Designing a minibinder for a MaoC-like domain-containing protein from Pseudonocardiaceae

Target sequence: MSAAEPADRVAAVGDELPPFTAVADPEHMKTIAALLGDPNMIHLDPNVSAALGFGERVVNQGPINLGWVHTMLVRWAGGADRVRSSRFRFRDNVFGGERVVAGGRVTAVGSGEIECEVWLDVERDGVVVRAVSGTAVVARVGRA

Starting binder sequence: MPEIVVEIRFKPDEDDGDDDVEVTIKVSSSDGKSGKLTFKLPRKGLRNGLPLFIILKFLFKFFN

Modelled complex:
Amino acid sequence: MSAAEPADRVAAVGDELPPFTAVADPEHMKTIAALLGDPNMIHLDPNVSAALGFGERVVNQGPINLGWVHTMLVRWAGGADRVRSSRFRFRDNVFGGERVVAGGRVTAVGSGEIECEVWLDVERDGVVVRAVSGTAVVARVGRA
Amino acid sequence: MPEIVVEIRFKPDEDDGDDDVEVTIKVSSSDGKSGKLTFKLPRKGLRNGLPLFIILKFLFKFFN
């Protein structure tokens, strides 16, 4: 199967999804807060975060962490309409400035759908911290 | 910190030839909070950031 034909390449159990890498950039967090008009996001800047007892660094919002994993899935699936369902469990925080990697692995292949485990990881203090874990069901490309 | 679980489902709306997709988001938290949001978009609307924007805006109600 050539690299230009995605349907058969993604059909095997154990296949890794192409990862998505991002940096938890405090400036992007400010932009997202402005676009959403959500005062809660403004309260997570370093000055507010320190006043609320979360420490010296901006805590990245959980929904943004989910957004990175979802973006990985959509890119791999070939469209948001091919991601039939997903389920996420939030395990840990991501702090401003940290580099994250969204990843996944095929766990089952059915006649019309593919099941995956998915995650968001950050390397912190020499250890990998799993900030988000989850599962997803994706329609097979060209056969949904 | 409470344990938060988010489920998202995209279902095609197969009625009458509409090319809509129904999106359902369920949130549950170990502290007892929960919520559900359902909305429909044309399938073309799934190719931009609008579904994710709606999902994230809803989810911010449940995170600190």

Every structure and binding effect described here is predicted by computation rather than measured.

1. Binder V5, in the first strand, rests against target R87. How does V5→Q compare with the starting design, which serves as the reference until a candidate outranks it? Prediction: It ranks lower. Glutamine leaves R87 and only grazes target F88 and R89. Branched valine probably suits both the strand and the arginine's hydrocarbon stem better.

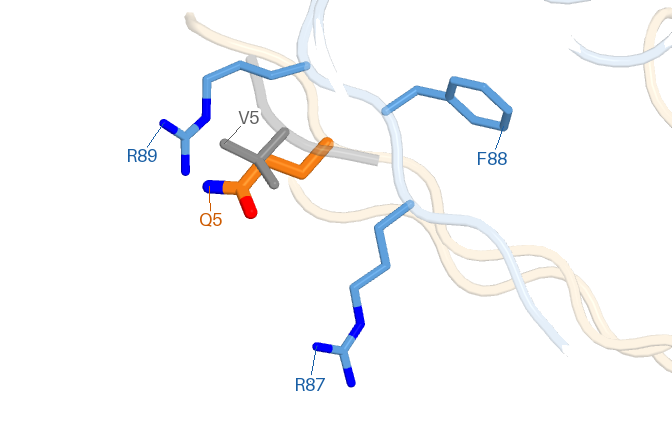
V5→Q beside target R87, F88 and R89, with the old side chain gray, the new one orange and target residues blue. In every panel, a dashed line is a polar contact in that particular model; the text counts only contacts that most of the models share.

2. In the binder's second helix, L52 grazes target G67, H70 and T71, K57 grazes L36, and F60 lies against L36, Q61 and P63. What follows from L52→P + K57→Q + F60→Y? Prediction: The candidate ranks far lower, with no reliable binding pose. Proline may disrupt the helix, though the substitutions cannot be judged separately.

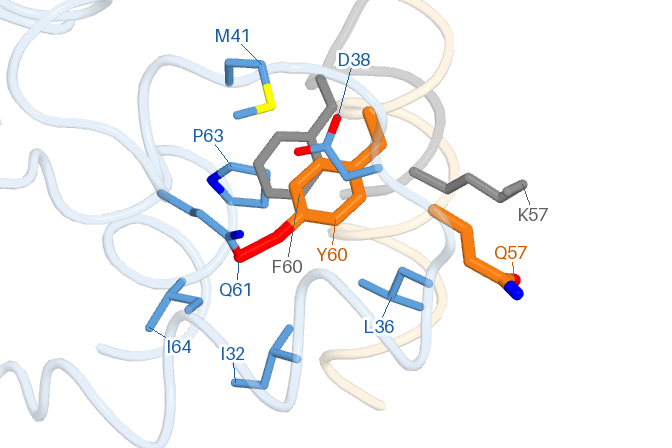
F60→Y and K57→Q near target L36, Q61 and P63.

3. Along the binder's first strand, V6 contacts target L66 and F90 and pairs its backbone with F88, E7 forms a salt bridge with R87, and R9 touches S85. How does V6→F + E7→Y + R9→Q fare? Prediction: It ranks far lower, and its placement is uncertain. Crowding at position 6 and removal of the acid are both plausible causes.

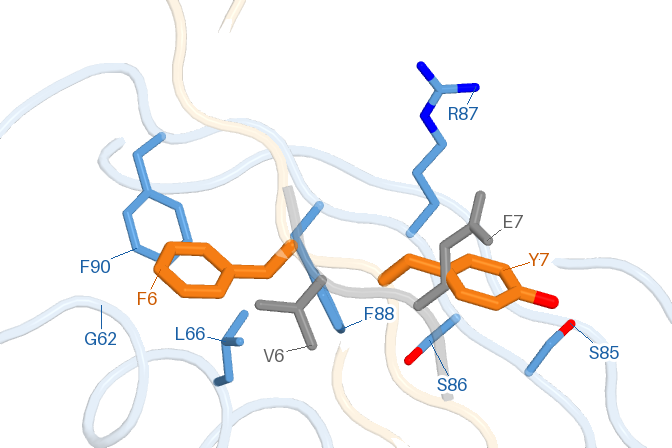
V6→F and E7→Y near target L66, R87, F88 and F90.

4. What does V6→E alone do at that binder position against target L66 and F90? Prediction: The design ranks far lower. The pose shifts: E6 hydrogen-bonds to target H70 and S86, and its backbone pairs with S86 instead of F88. Binder I4 loses its backbone bond to F90, and binder E3 takes over the R87 salt bridge from E7. A charge probably cannot settle in valine's hydrophobic site, so the strand slips.

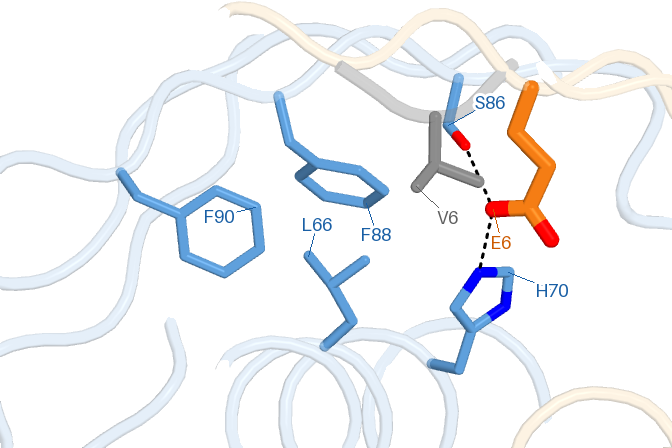
V6→E among target L66, H70, S86, F88 and F90.

5. Binder E3, in the loop before the first strand, makes a salt bridge with target R89. What is the effect of E3→K? Prediction: This candidate ranks lower. Lysine finds no lasting contact, probably because its positive charge is unwelcome beside the arginine.

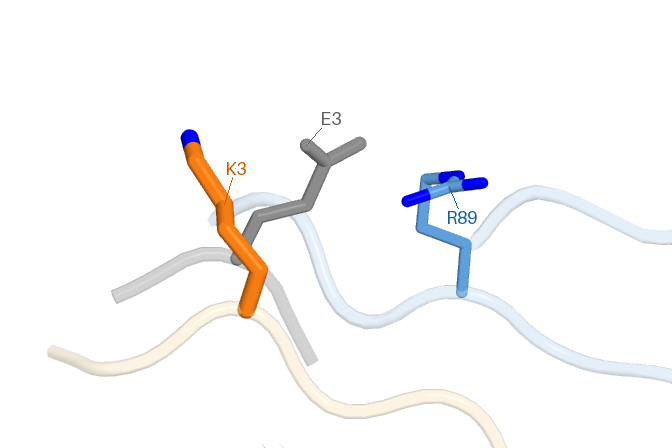
E3→K beside target R89.

6. Binder E7 pairs with target R87, I8 touches L66 and bonds to the S86 backbone, and F63, in the terminal loop, contacts G62, P63 and F90. Where does E7→R + I8→F + F63→Y rank? Prediction: Far lower, without a dependable pose. Arginine facing R87 may be repelled, and either larger side chain may fit poorly.

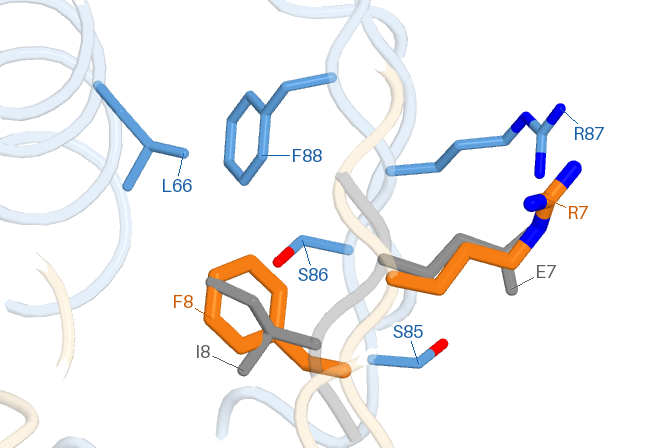
I8→F and E7→R overlaid on the reference pose, near target L66, S86 and R87.

7. Binder I4 meets target F90 through both its side chain and a backbone hydrogen bond, while helical F53 covers target L35 and L36. What happens with I4→P + F53→Q? Prediction: The pair ranks far lower, and no pose can be trusted. Proline lacks the backbone NH used in strand pairing, and glutamine is a poor partner for leucines. Either could be responsible.

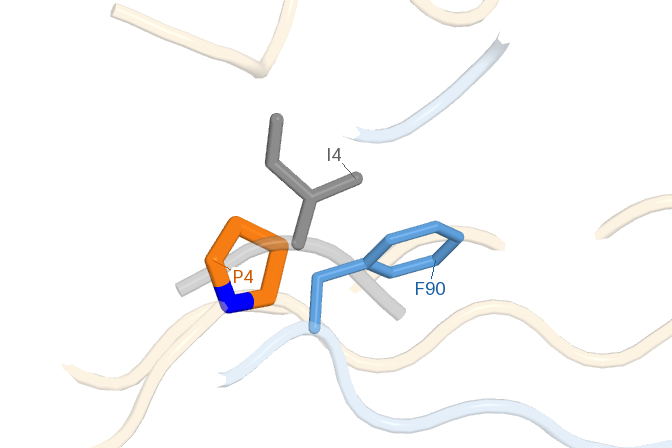
I4→P beside target F90.

8. Binder I8 reaches target L66 while pairing its backbone with S86. What comes of I8→V? Prediction: It ranks lower. The backbone bond survives, but the L66 contact goes, suggesting that valine is one carbon too short here.

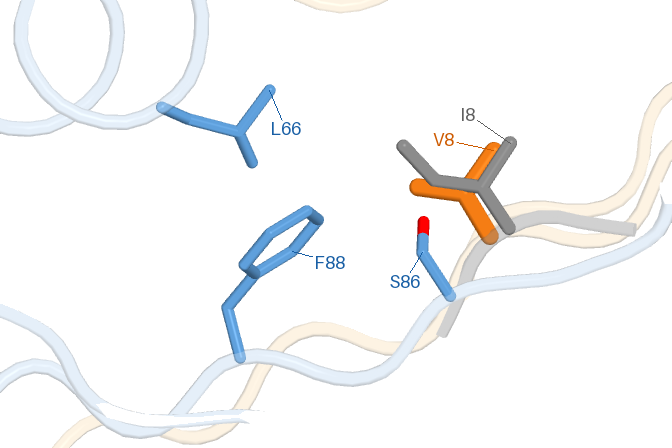
I8→V near target L66, S86 and F88.

9. On the binder's second helix, L52 skims target G67, H70 and T71, L56 rests on P63, and K57 skims L36. How does L52→W + L56→M + K57→Q compare? Prediction: It ranks higher and becomes the reference. W52 lies against target L66 and H70, M56 reaches I64 as well as P63, and Q57 still only brushes L36. Binder F10 gains contact with target R84, while binder R43 loses its salt bridge to D81. Fuller coverage of the target helix probably helps, though no single substitution can be credited.

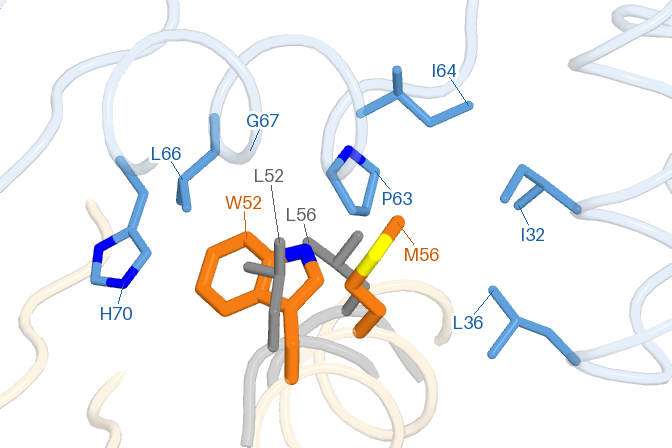
L56→M and L52→W against target P63, I64, L66 and H70.

10. Binder P51, also in the second helix, has no lasting contact with the target. What does P51→Y do? Prediction: The candidate ranks higher and is the new reference. Tyrosine sits against target H70 and A80 and hydrogen-bonds to H70. It likely fills unused space while giving the histidine a polar partner.

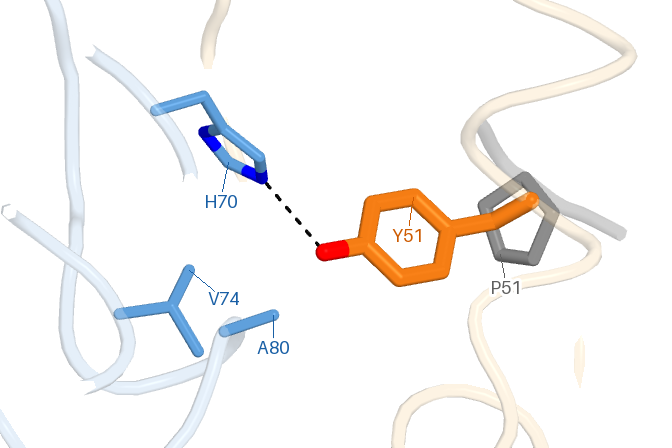
P51→Y near target H70, V74 and A80.

11. Binder Y51 now touches target A80 and hydrogen-bonds to H70. How does Y51→F fare? Prediction: It ranks lower. Phenylalanine loses the bond and the A80 contact, and only grazes H70. Since the two residues differ by just a hydroxyl, that group appears to hold the ring in place.

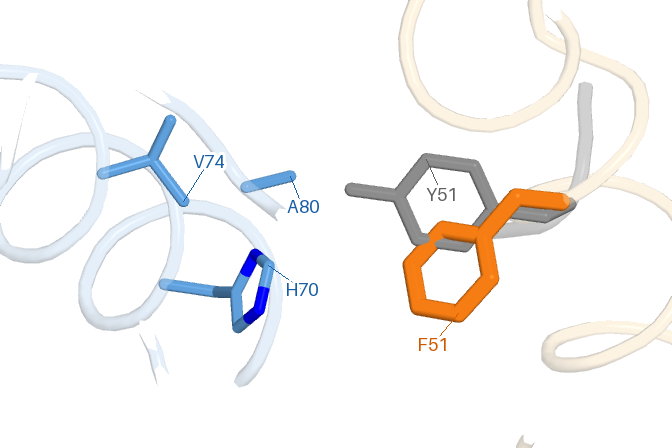
Y51→F near target H70, V74 and A80.

12. Binder T38, in the third strand, makes no sustained target contact. Where does T38→H rank? Prediction: About level with the reference, which is retained. Histidine also stays clear of the target, which probably explains the tie. Binder M56 loses touch with target I64 at no evident cost.

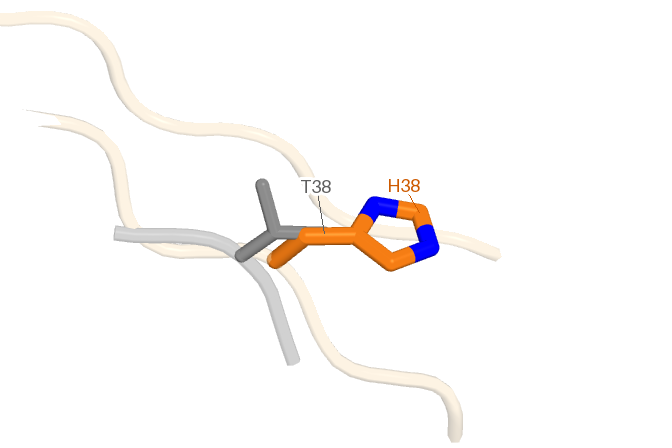
T38→H, with no target residue close enough to be drawn.

13. Binder R9 now only brushes target R84 and S85, and G45, in the first helix, has no stable contact. What results from R9→F + G45→S? Prediction: This pair ranks higher and becomes the reference. F9 settles against target S85, while S45 remains off the interface. Binder F10 gains target D81, and binder L46 loses A80. Removing a positive charge near R84 may help, as may replacing flexible glycine in a helix, but the two effects are not separated.

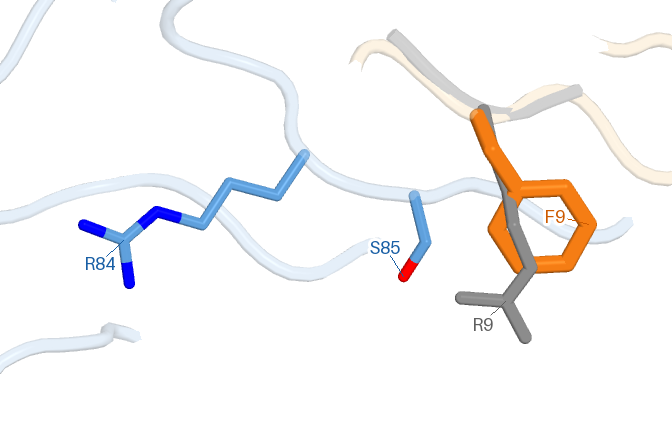
R9→F beside target R84 and S85.

14. Binder M1 grazes target F90, D92 and N93, V6 sits against L66 and F90, and W52 covers L66, G67 and H70. What about M1→H + V6→D + W52→L? Prediction: The candidate ranks far lower and has no credible pose. An acid at position 6 is the likeliest cause, given candidate 4, although losing the tryptophan may contribute.

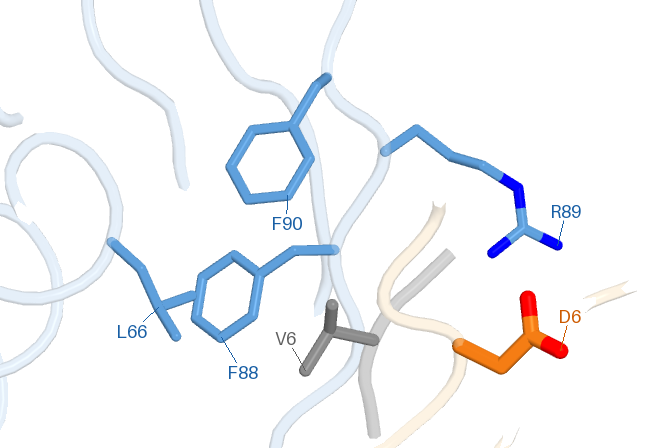
V6→D near target L66, F88 and F90.

15. Binder E7 pairs with target R87, L59 touches P63, and F60 spans I32, L36, Q61 and P63. How does E7→D + L59→E + F60→V compare? Prediction: The ranking is about the same, so the reference stays. D7 keeps the salt bridge, E59 still touches P63, and V60 contacts target L36 and D38. Binder N64 gains a hydrogen bond to D38 and L46 regains A80, while binder V6 loses F90 and F63 loses G62. Gains and losses may cancel.

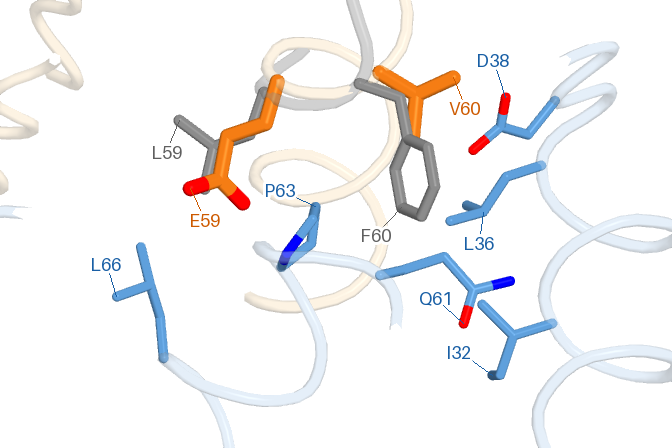
F60→V and L59→E near target L36, D38 and P63.

16. Binder I4 lies against target F90, R43 in the first helix again forms a salt bridge with D81, and M56 touches P63. What follows from I4→D + R43→E + M56→F? Prediction: It ranks far lower. D4 keeps the backbone bond to F90 but loses the side-chain contact. E43 hydrogen-bonds to target S2 but puts its negative charge beside D81. F56 reaches P63 and I64, while binder F63 loses G62 and P63, and F10 loses D81. Repulsion and lost packing probably share the blame.

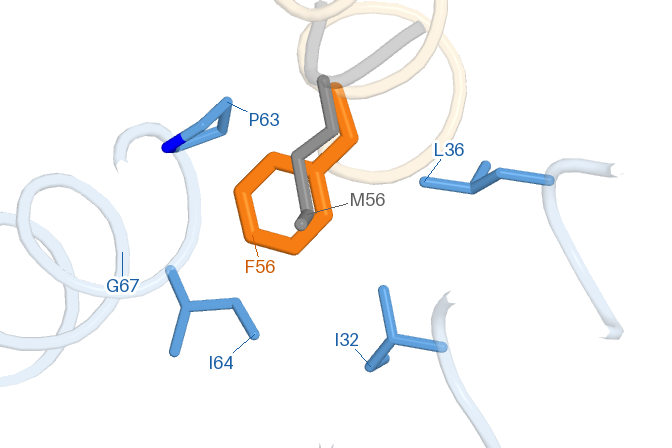
M56→F near target L36, P63 and I64.

17. Binder F10, in the first strand, contacts target H70, A80 and D81 and pairs its backbone with R84, while binder F63 touches G62, P63 and F90. Where does F10→V + F63→Y rank? Prediction: Lower than the reference. V10 keeps only the backbone bond, and Y63 holds G62 and P63 but loses F90. Valine is probably too small for the site, though the tyrosine may also carry a cost.

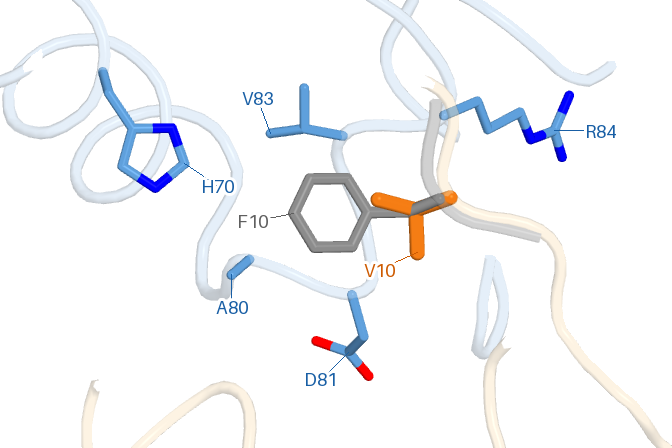
F10→V near target H70, A80, D81 and R84.

18. In the current reference, binder E3 no longer holds a steady target contact. What does E3→T do? Prediction: The candidate ranks about the same and is not carried forward. Threonine rests against target R89. Together with candidate 5, this suggests that avoiding a positive charge here matters more than supplying an acid.

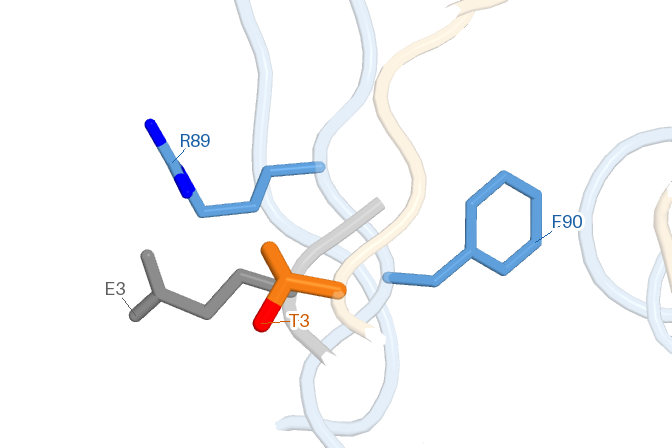
E3→T near target R89 and F90.

19. With binder E3 making no lasting contact and F63 touching target G62, P63 and F90, how does E3→T + F63→M fare? Prediction: It ranks roughly level, leaving the reference in place. T3 again meets R89, and M63 keeps P63 and F90 but loses G62. A flexible hydrophobic side chain apparently can stand in for the ring.

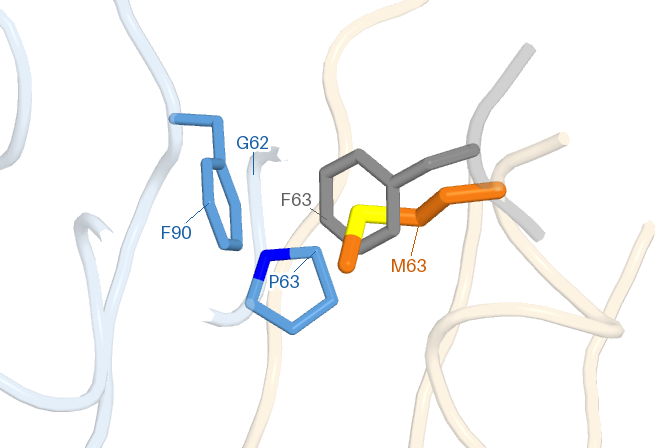
F63→M near target G62, P63 and F90.

The best design overall is candidate 13, which carries R9→F + G45→S + P51→Y + L52→W + L56→M + K57→Q. It ranks far higher than the starting design, and its interface is predicted with confidence.

Final binder sequence: MPEIVVEIFFKPDEDDGDDDVEVTIKVSSSDGKSGKLTFKLPRKSLRNGLYWFIIMQFLFKFFN

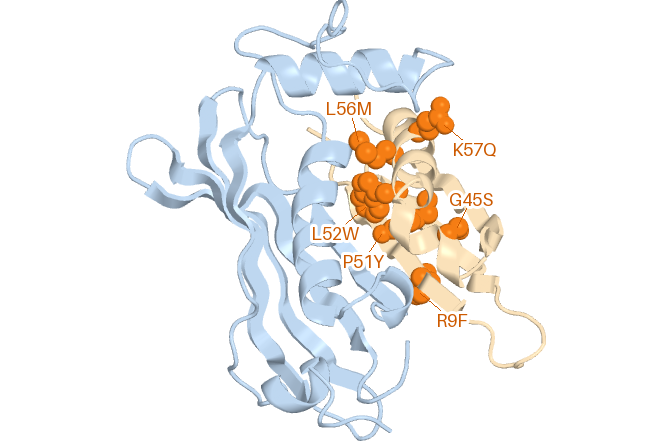
The whole final complex, with the target pale blue, the binder pale orange and side chains that differ from the start as orange spheres.

The predictions favor a binder strand whose positions 4, 6, 8 and 10 pair their backbones with target F90, F88, S86 and R84. Their side chains do best when hydrophobic: isoleucine at 4, valine at 6, isoleucine over valine at 8, and probably a large ring at 10. On the strand's other face, valine at 5 and an acid at 7 suit target R87, and the best design places phenylalanine at 9 against S85.

Across the target's helices, the predictions favor tyrosine at binder position 51, with its hydroxyl available to H70. The preferred combination also has tryptophan at 52 over L66 and H70, methionine at 56 on P63, phenylalanine at 53 on L35 and L36, and arginine at 43 facing D81. Position 63 accepts phenylalanine or methionine, and positions 59 and 60 appear more forgiving.

The clearest things to avoid are an acid at binder position 6 and lysine at 3, near target R89. Like charges facing target R87 or D81, and proline at binder positions 4 or 52, also look unfavorable, although these appear only alongside other substitutions.